The target is a GPW/gp25 family protein from an uncultured Rikenella species.

Target sequence: MSSKTITQIVRLGRKTLEESIRDNIRTILLTSRGEVPFRPRFGLGAERLLGGGMQSLDIAYEVADQLSRYEKRIKVRQVVTTEPEPGRREVAIHYEILSTTELQTLTISNQ

Starting binder sequence: NDDEDERVEEDGGEPRLILTVSKEYSEKQIMRKALRVALRYIRRLERKGLYSIGAEIKAMNAAKILFRRLVAQAKALRAAQ

This is the structural model for those sequences.
Amino acid sequence: MSSKTITQIVRLGRKTLEESIRDNIRTILLTSRGEVPFRPRFGLGAERLLGGGMQSLDIAYEVADQLSRYEKRIKVRQVVTTEPEPGRREVAIHYEILSTTELQTLTISNQ
Amino acid sequence: NDDEDERVEEDGGEPRLILTVSKEYSEKQIMRKALRVALRYIRRLERKGLYSIGAEIKAMNAAKILFRRLVAQAKALRAAQ
Repeated sequence: MSSKTITQIVRLGRKTLEESIRDNIRTILLTSRGEVPFRPRFGLGAERLLGGGMQSLDIAYEVADQLSRYEKRIKVRQVVTTEPEPGRREVAIHYEILSTTELQTLTISNQ
Repeated sequence: NDDEDERVEEDGGEPRLILTVSKEYSEKQIMRKALRVALRYIRRLERKGLYSIGAEIKAMNAAKILFRRLVAQAKALRAAQ
């Protein structure tokens, strides 16, 4: 008659270091400020980053600032903003993984 | 005690949060334990040099899932008695 226990499991998914870094960069850049209530300065937001509300120099500065604060496993080498087709903004982040010296590029776009 | 109920396992490199509770626990007790197992995982990441804010957000979302599932399961078991 003693109460029974119950067990639940949540899997967090296997990720390599490279995948973990890429996912973290996406999270940092696409999360709007205020979405993480304990970290009011965290994030840029998809509309600010990709929707035309920021100039290219501001984008490079803000991306580098956010990544320096929240992704310390990398060195940001370059941030390039392009518009390969009318209305489609792309932001390419070129970075080095500090532990392996491997160079990587992550591209975020609104389309 | 809590170490047995609030476990982080990484078999094959796949981390899993495991939470065991009594079906008699209150929702507040279940939430507190779910948060603690997520914190155990976050501290493990810190020790391994793998902490990131994205990983923290995922761990907190996992705690929410554990909470909702265990509360629902405990309610179902009590109703079946």

All structures and binding changes described here are computed predictions, not laboratory measurements.

## Trial 1: positions 14, 19 and 53

Calculations indicate that methionine in place of Glu14, phenylalanine in place of Leu19 and valine in place of Ile53 together disfavor complex formation. In the starting binder, Glu14 forms a salt bridge with target Arg11, the Leu19 backbone pairs with target Gln8, and Ile53 lies against target Arg39, Phe42 and Tyr70. The variant cannot be placed reliably, so no single edit can be blamed, and the starting design stays.

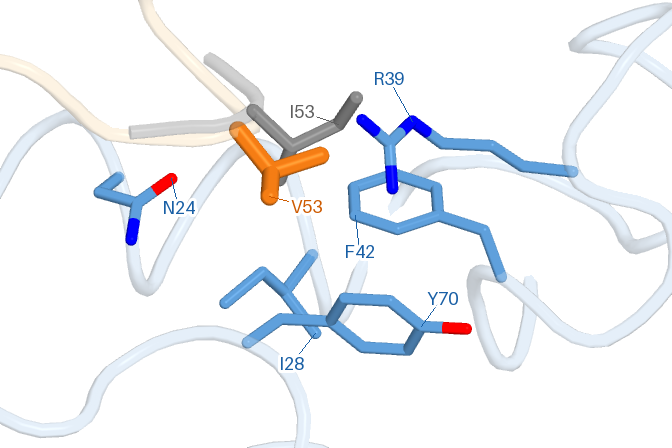
Valine in place of Ile53 near target Arg39, Phe42 and Tyr70, with the old side chain gray, the new one orange and target residues blue. Dashes in these pictures mark polar contacts in a single prediction; only those that persist from model to model count as bonds in the text.

## Trial 2: position 54

With alanine in place of Gly54, predicted binding goes up sharply. This residue of the binder's second helix keeps its backbone hydrogen bond to target Asn24 and now also nestles against Asn24 and Thr27. Binder Ile53 gains a backbone hydrogen bond to Asn24, although binder Ile57 loses touch with target Phe42. The added methyl group probably fills a small gap and steadies the helix. This becomes the best design so far.

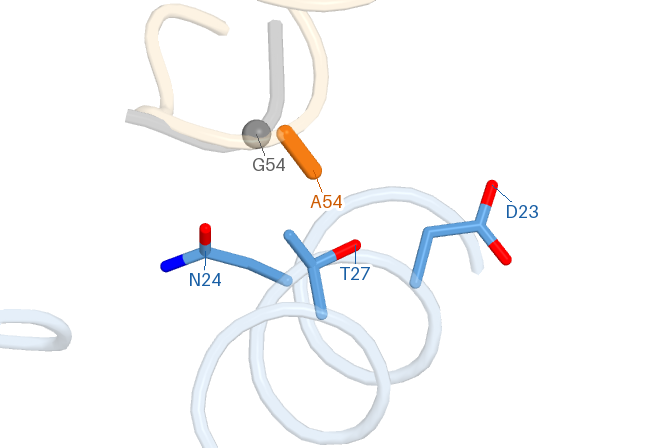
Alanine in place of Gly54, with target Asp23, Asn24 and Thr27.

## Trial 3: position 17

Given phenylalanine in place of binder Leu17, the model expects greatly diminished binding. This residue of the second strand still pairs its backbone with target Val10 and touches target Leu12. However, binder Ala62 trades target Val10 for Leu12, and binder Leu50 loses contact with the target's own Leu17. The bulkier ring may disturb how the helix sits beside the strand. The edit is dropped.

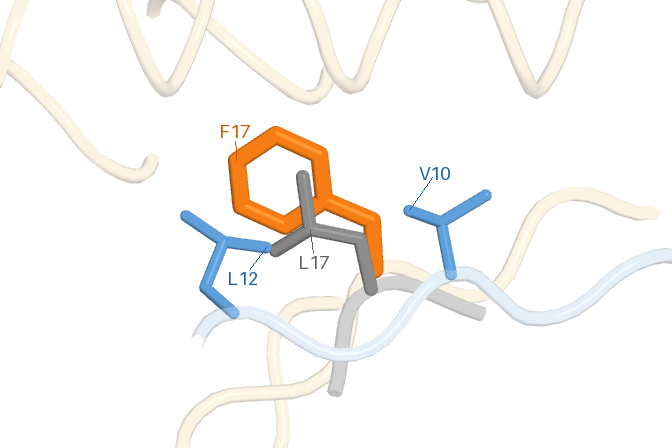
Phenylalanine in place of binder Leu17, with target Val10 and Leu12.

## Trial 4: positions 39, 46 and 73

Arginine in place of Leu39, lysine in place of Glu46 and glutamate in place of Gln73 are together predicted to stabilize the complex. Positions 39 and 46, in the binder's first helix, make no lasting target contact before or after. Glu73, like the glutamine, touches target Ile6 and hydrogen-bonds to target Gln8, while binder Glu56 newly reaches target Phe38. These contacts do not clearly explain the gain or single out an edit. All three are carried forward in the best design so far.

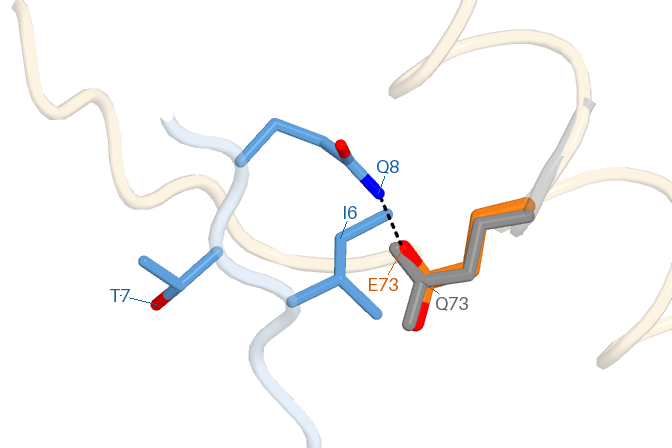
Glutamate in place of Gln73, with target Ile6, Thr7 and Gln8.

## Trial 5: position 73

For arginine in place of Glu73, predicted binding is essentially flat. The arginine stays against target Ile6 but loses the hydrogen bond to target Gln8, and binder Leu77 meets Ile6 as binder Val21 loses its side-chain contact there. Neither that hydrogen bond nor the negative charge appears essential. Glu73 is retained.

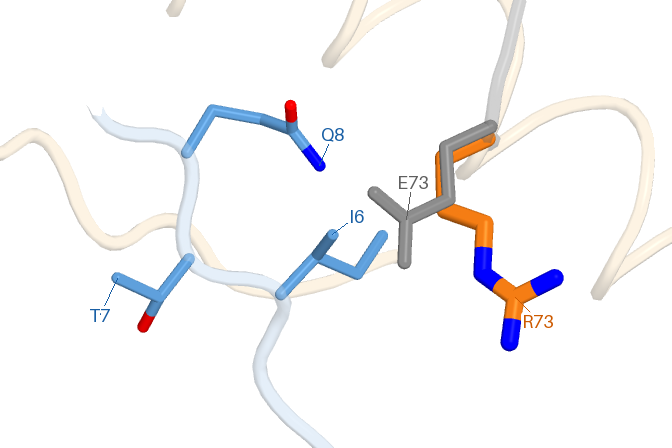
Arginine in place of Glu73, with target Ile6, Thr7 and Gln8.

## Trial 6: positions 14, 51 and 52

Calculations indicate that aspartate in place of Glu14, leucine in place of Tyr51 and glutamine in place of Ser52 strongly disfavor complex formation. In the best design so far, Glu14 only grazes target Arg11 and Leu12, and Tyr51 brushes target Arg39 and Arg73. Ser52, in the loop before the second helix, rests against target Asn24. The variant has no dependable bound arrangement to show which edit matters, and it is set aside.

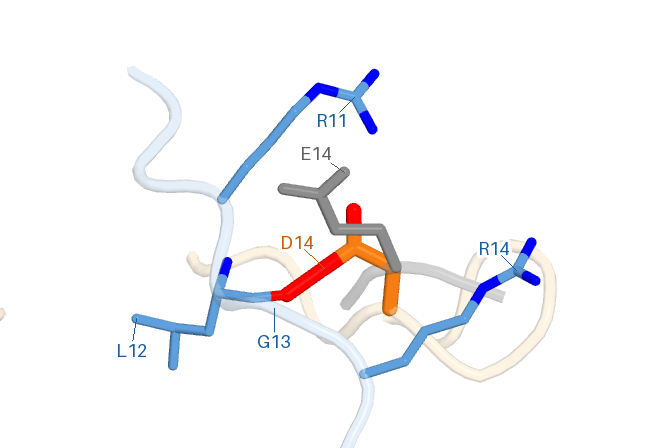
Aspartate in place of Glu14, with target Arg11, Leu12, Gly13 and Arg14.

## Trial 7: position 52

With leucine in place of Ser52, predicted binding goes down steeply. The model no longer settles on a position for the binder. Leucine may be too large for the serine's spot against target Asn24, and it lacks a hydroxyl that could help cap the start of the helix. Ser52 stays.

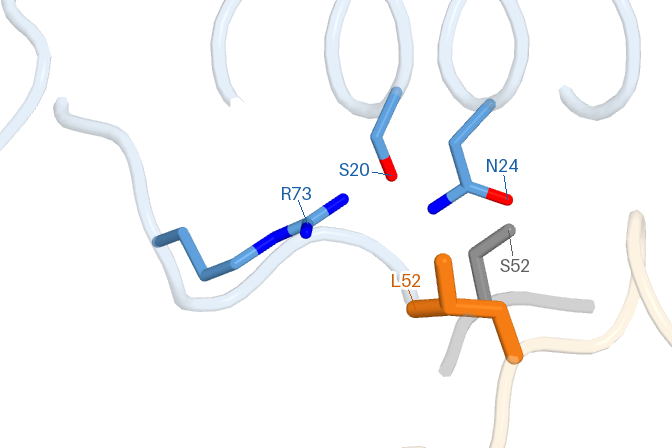
Leucine in place of Ser52, with target Ser20, Asn24 and Arg73.

## Trial 8: position 20

Given aspartate in place of Thr20, the model expects diminished binding. The threonine, in the second strand, touches target Thr5 and hydrogen-bonds to target Thr7. Aspartate keeps a hydrogen bond to Thr7 and leans against it, but gives up Thr5. That loss and aspartate's poorer fit to strand geometry may account for the decline. The edit is not kept.

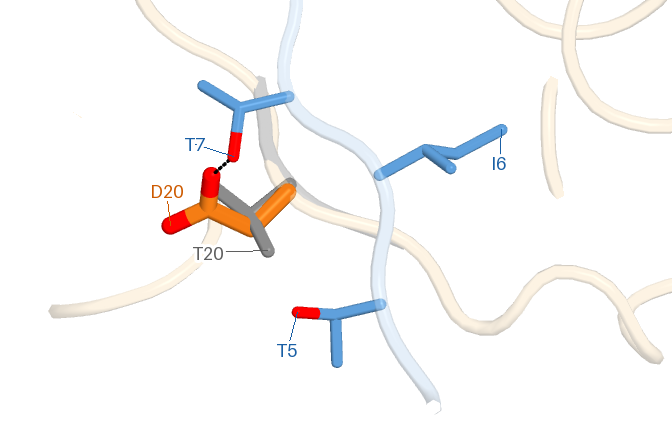
Aspartate in place of Thr20, with target Thr5, Ile6 and Thr7.

## Trial 9: position 52

Aspartate in place of Ser52 is predicted to destabilize the complex severely. As with leucine, no credible complex emerges. Aspartate is polar and caps helices well, so the shared problem is more likely a side chain larger than serine beside target Asn24. That reading also fits the glutamine in trial 6. Ser52 again stays.

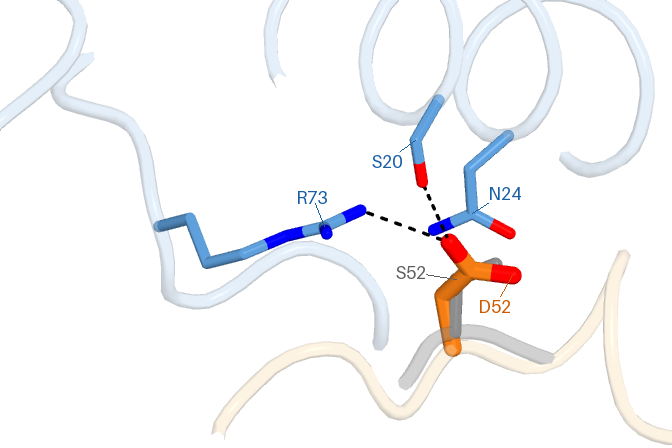
Aspartate in place of Ser52, with target Ser20, Asn24 and Arg73.

## Trial 10: positions 21, 69 and 77

For phenylalanine in place of Val21, glutamine in place of Arg69 and valine in place of Leu77, predicted binding is far down. Phe21 keeps its backbone pairing and contact with target Ile6, while Val77 loses the leucine's faint touch there. Gln69 remains against target Gln8 but lacks the arginine's hydrogen bond to the backbone of target Ile9. Binder Lys23 also stops pairing with target Lys4. This end of the interface seems to loosen, though the edits cannot be separated. None is kept.

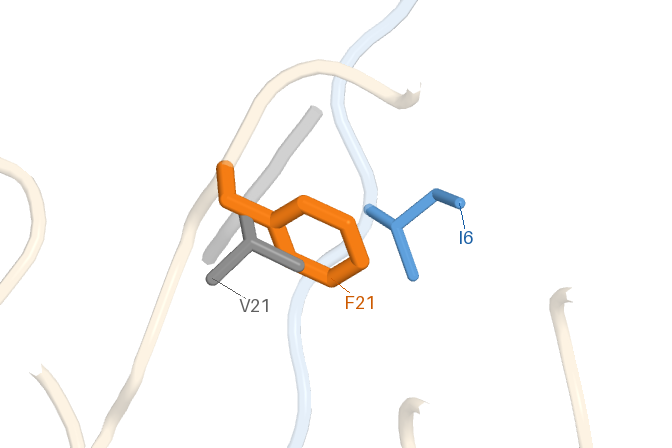
Phenylalanine in place of Val21, with target Ile6.

## Trial 11: positions 14, 41 and 49

Calculations indicate that valine in place of Glu14, valine in place of Tyr41 and histidine in place of Gly49 strongly disfavor complex formation. Position 14 remains peripheral, and Val41, in the first helix, still touches target Leu12. His49 loses the glycine's backbone hydrogen bond to target Arg73 and only skims that residue and target Leu17. A loop that needs glycine's flexibility, or the smaller side chain at 41, could be responsible. The edits are dropped.

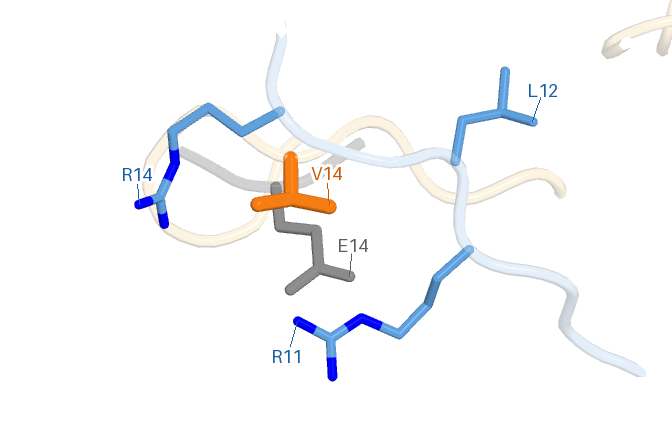
Valine in place of Glu14, with target Arg11, Leu12 and Arg14.

## Trial 12: position 70

With isoleucine in place of Leu70, predicted binding stays about the same. This second-helix residue keeps its contacts with target Ile6 and Gln8 but leaves target Thr7. Binder Lys23 and Leu77 move against Ile6 as the Val21 side chain moves off it. Either nonpolar side chain seems able to cover this patch. Leu70 is retained.

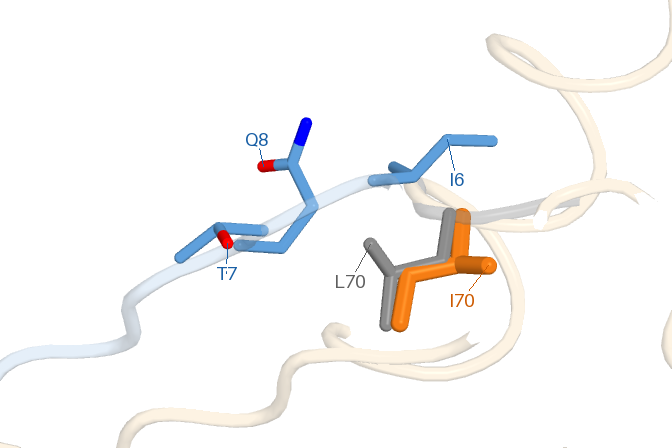
Isoleucine in place of Leu70, with target Ile6, Thr7 and Gln8.

## Trial 13: position 19

Given aspartate in place of Leu19, the model expects much weaker binding. The leucine's backbone pairs with target Gln8 midway along the second strand, whereas the variant finds no convincing placement. Aspartate is a poor strand former, and its charge may disrupt nonpolar packing that holds the strand in position. Leu19 stays.

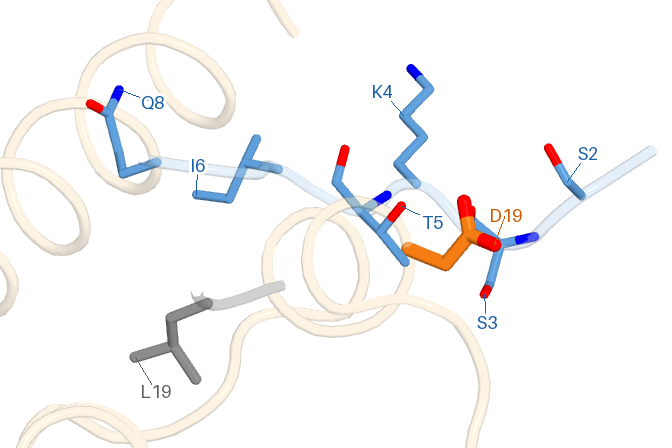
Aspartate in place of Leu19, with the variant laid onto the earlier design's pose near target Thr5, Ile6 and Gln8.

## Trial 14: positions 14, 19 and 69

Lysine in place of Glu14, isoleucine in place of Leu19 and glutamine in place of Arg69 are predicted to destabilize the complex greatly. Lys14 makes only glancing contacts, and Ile19 preserves the backbone pairing with target Gln8. Gln69 again lacks the hydrogen bond to target Ile9, and binder Val21 and Leu70 lose side-chain contacts with target Ile6 and Thr7, respectively. The parallel with trial 10 suggests a role for Arg69 without isolating it. None of the edits is kept.

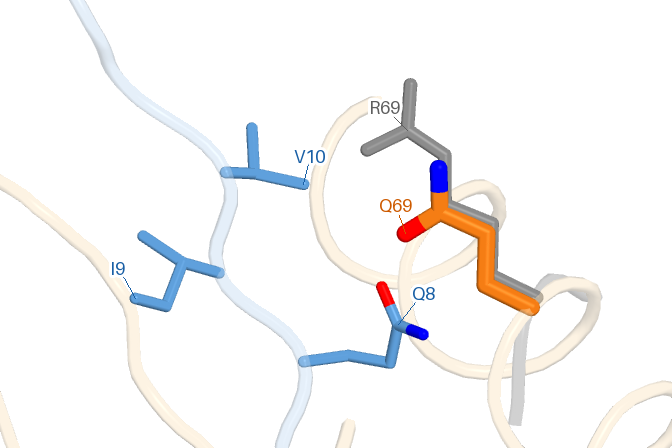
Glutamine in place of Arg69, with target Gln8, Ile9 and Val10.

## Trial 15: position 41

For isoleucine in place of Tyr41, predicted binding is sharply down. The binder shifts, and residue 41 meets target Val10 instead of Leu12. The strand pairing slips too: binder Pro15 pairs with Val10 rather than Leu12, and binder Leu17 loses its backbone bond to Val10. Tyrosine may help set the alignment, although valine here kept the Leu12 contact in trial 11, so a smaller side chain does not always lose it. Tyr41 stays.

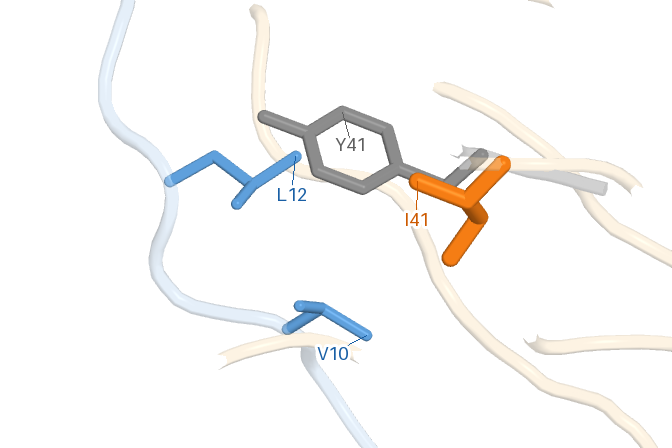
Isoleucine in place of Tyr41, with target Val10 and Leu12.

## Trial 16: position 18

Calculations indicate that leucine in place of Ile18 is roughly neutral toward complex formation. The strand residue still lies against target Ile9 and also reaches target Thr7, while binder Pro15 shifts its side-chain contact from target Leu12 to Gly13. A similar nonpolar group apparently serves equally well. Ile18 is retained.

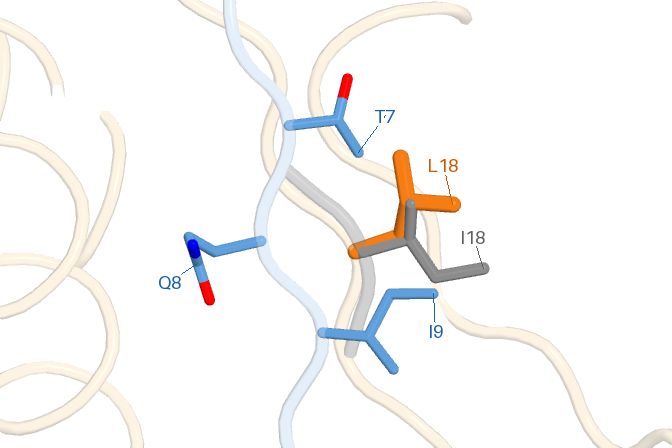
Leucine in place of Ile18, with target Thr7, Gln8 and Ile9.

## Trial 17: positions 41, 66 and 69

With phenylalanine in place of Tyr41, methionine in place of Leu66 and proline in place of Arg69, predicted binding falls steeply. Phe41 still touches target Leu12. Met66 keeps target Gln8 and Val10 but loses Ile9, and Pro69 lacks the hydrogen bond to the Ile9 backbone. Binder Gly49 also loses its bond to target Arg73. Proline may distort the second helix, but its share of the loss is unknown. The edits are dropped.

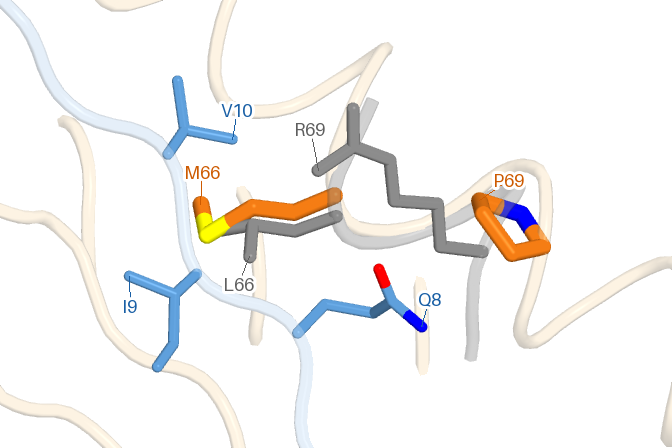
Methionine in place of Leu66 and proline in place of Arg69, with target Gln8, Ile9 and Val10.

## The best design and the target's preferences

The best design overall comes from trial 4. It carries alanine in place of Gly54, arginine in place of Leu39, lysine in place of Glu46 and glutamate in place of Gln73. Its interface is modelled with confidence, and its predicted binding is far better than that of the starting design.

Final binder sequence: NDDEDERVEEDGGEPRLILTVSKEYSEKQIMRKALRVARRYIRRLKRKGLYSIAAEIKAMNAAKILFRRLVAEAKALRAAQ

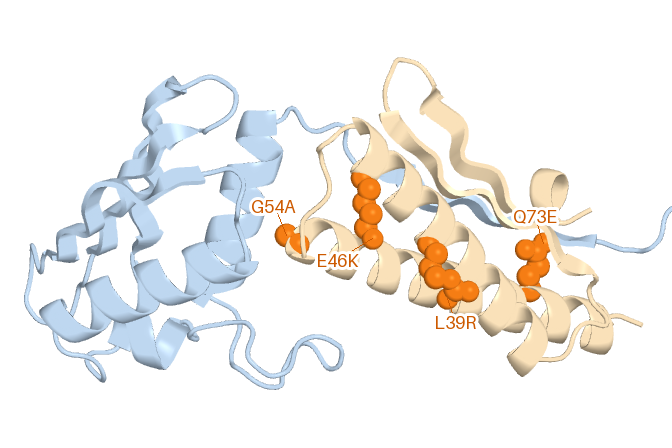
The whole final complex, with the target pale blue, the binder pale orange and the side chains that differ from the start as orange spheres.

The predictions favor a binder that pairs a strand, here residues 15 to 23, with target residues Lys4 to Leu12. On that binder strand they favor leucine over phenylalanine at 17, leucine over aspartate at 19, threonine over aspartate at 20, and either isoleucine or leucine at 18. Binder Tyr41 is preferred to isoleucine beside target Leu12.

The binder's second helix covers the same target strand with nonpolar side chains at 62, 65, 66 and 70, where leucine and isoleucine are interchangeable at the last. Binder Arg69 appears worth keeping for its hydrogen bond to target Ile9, though it is only ever replaced alongside other edits. Position 73 tolerates either charge.

Near target Asn24 and Thr27, the predictions favor small binder side chains: serine at 52 and alanine rather than glycine at 54, the clearest single gain. Beside them, binder Ile53 meets target Arg39, Phe42 and Tyr70. The main changes to avoid are larger residues at 52, added bulk at 17, aspartate at 19 or 20, and edits that shift the strand pairing.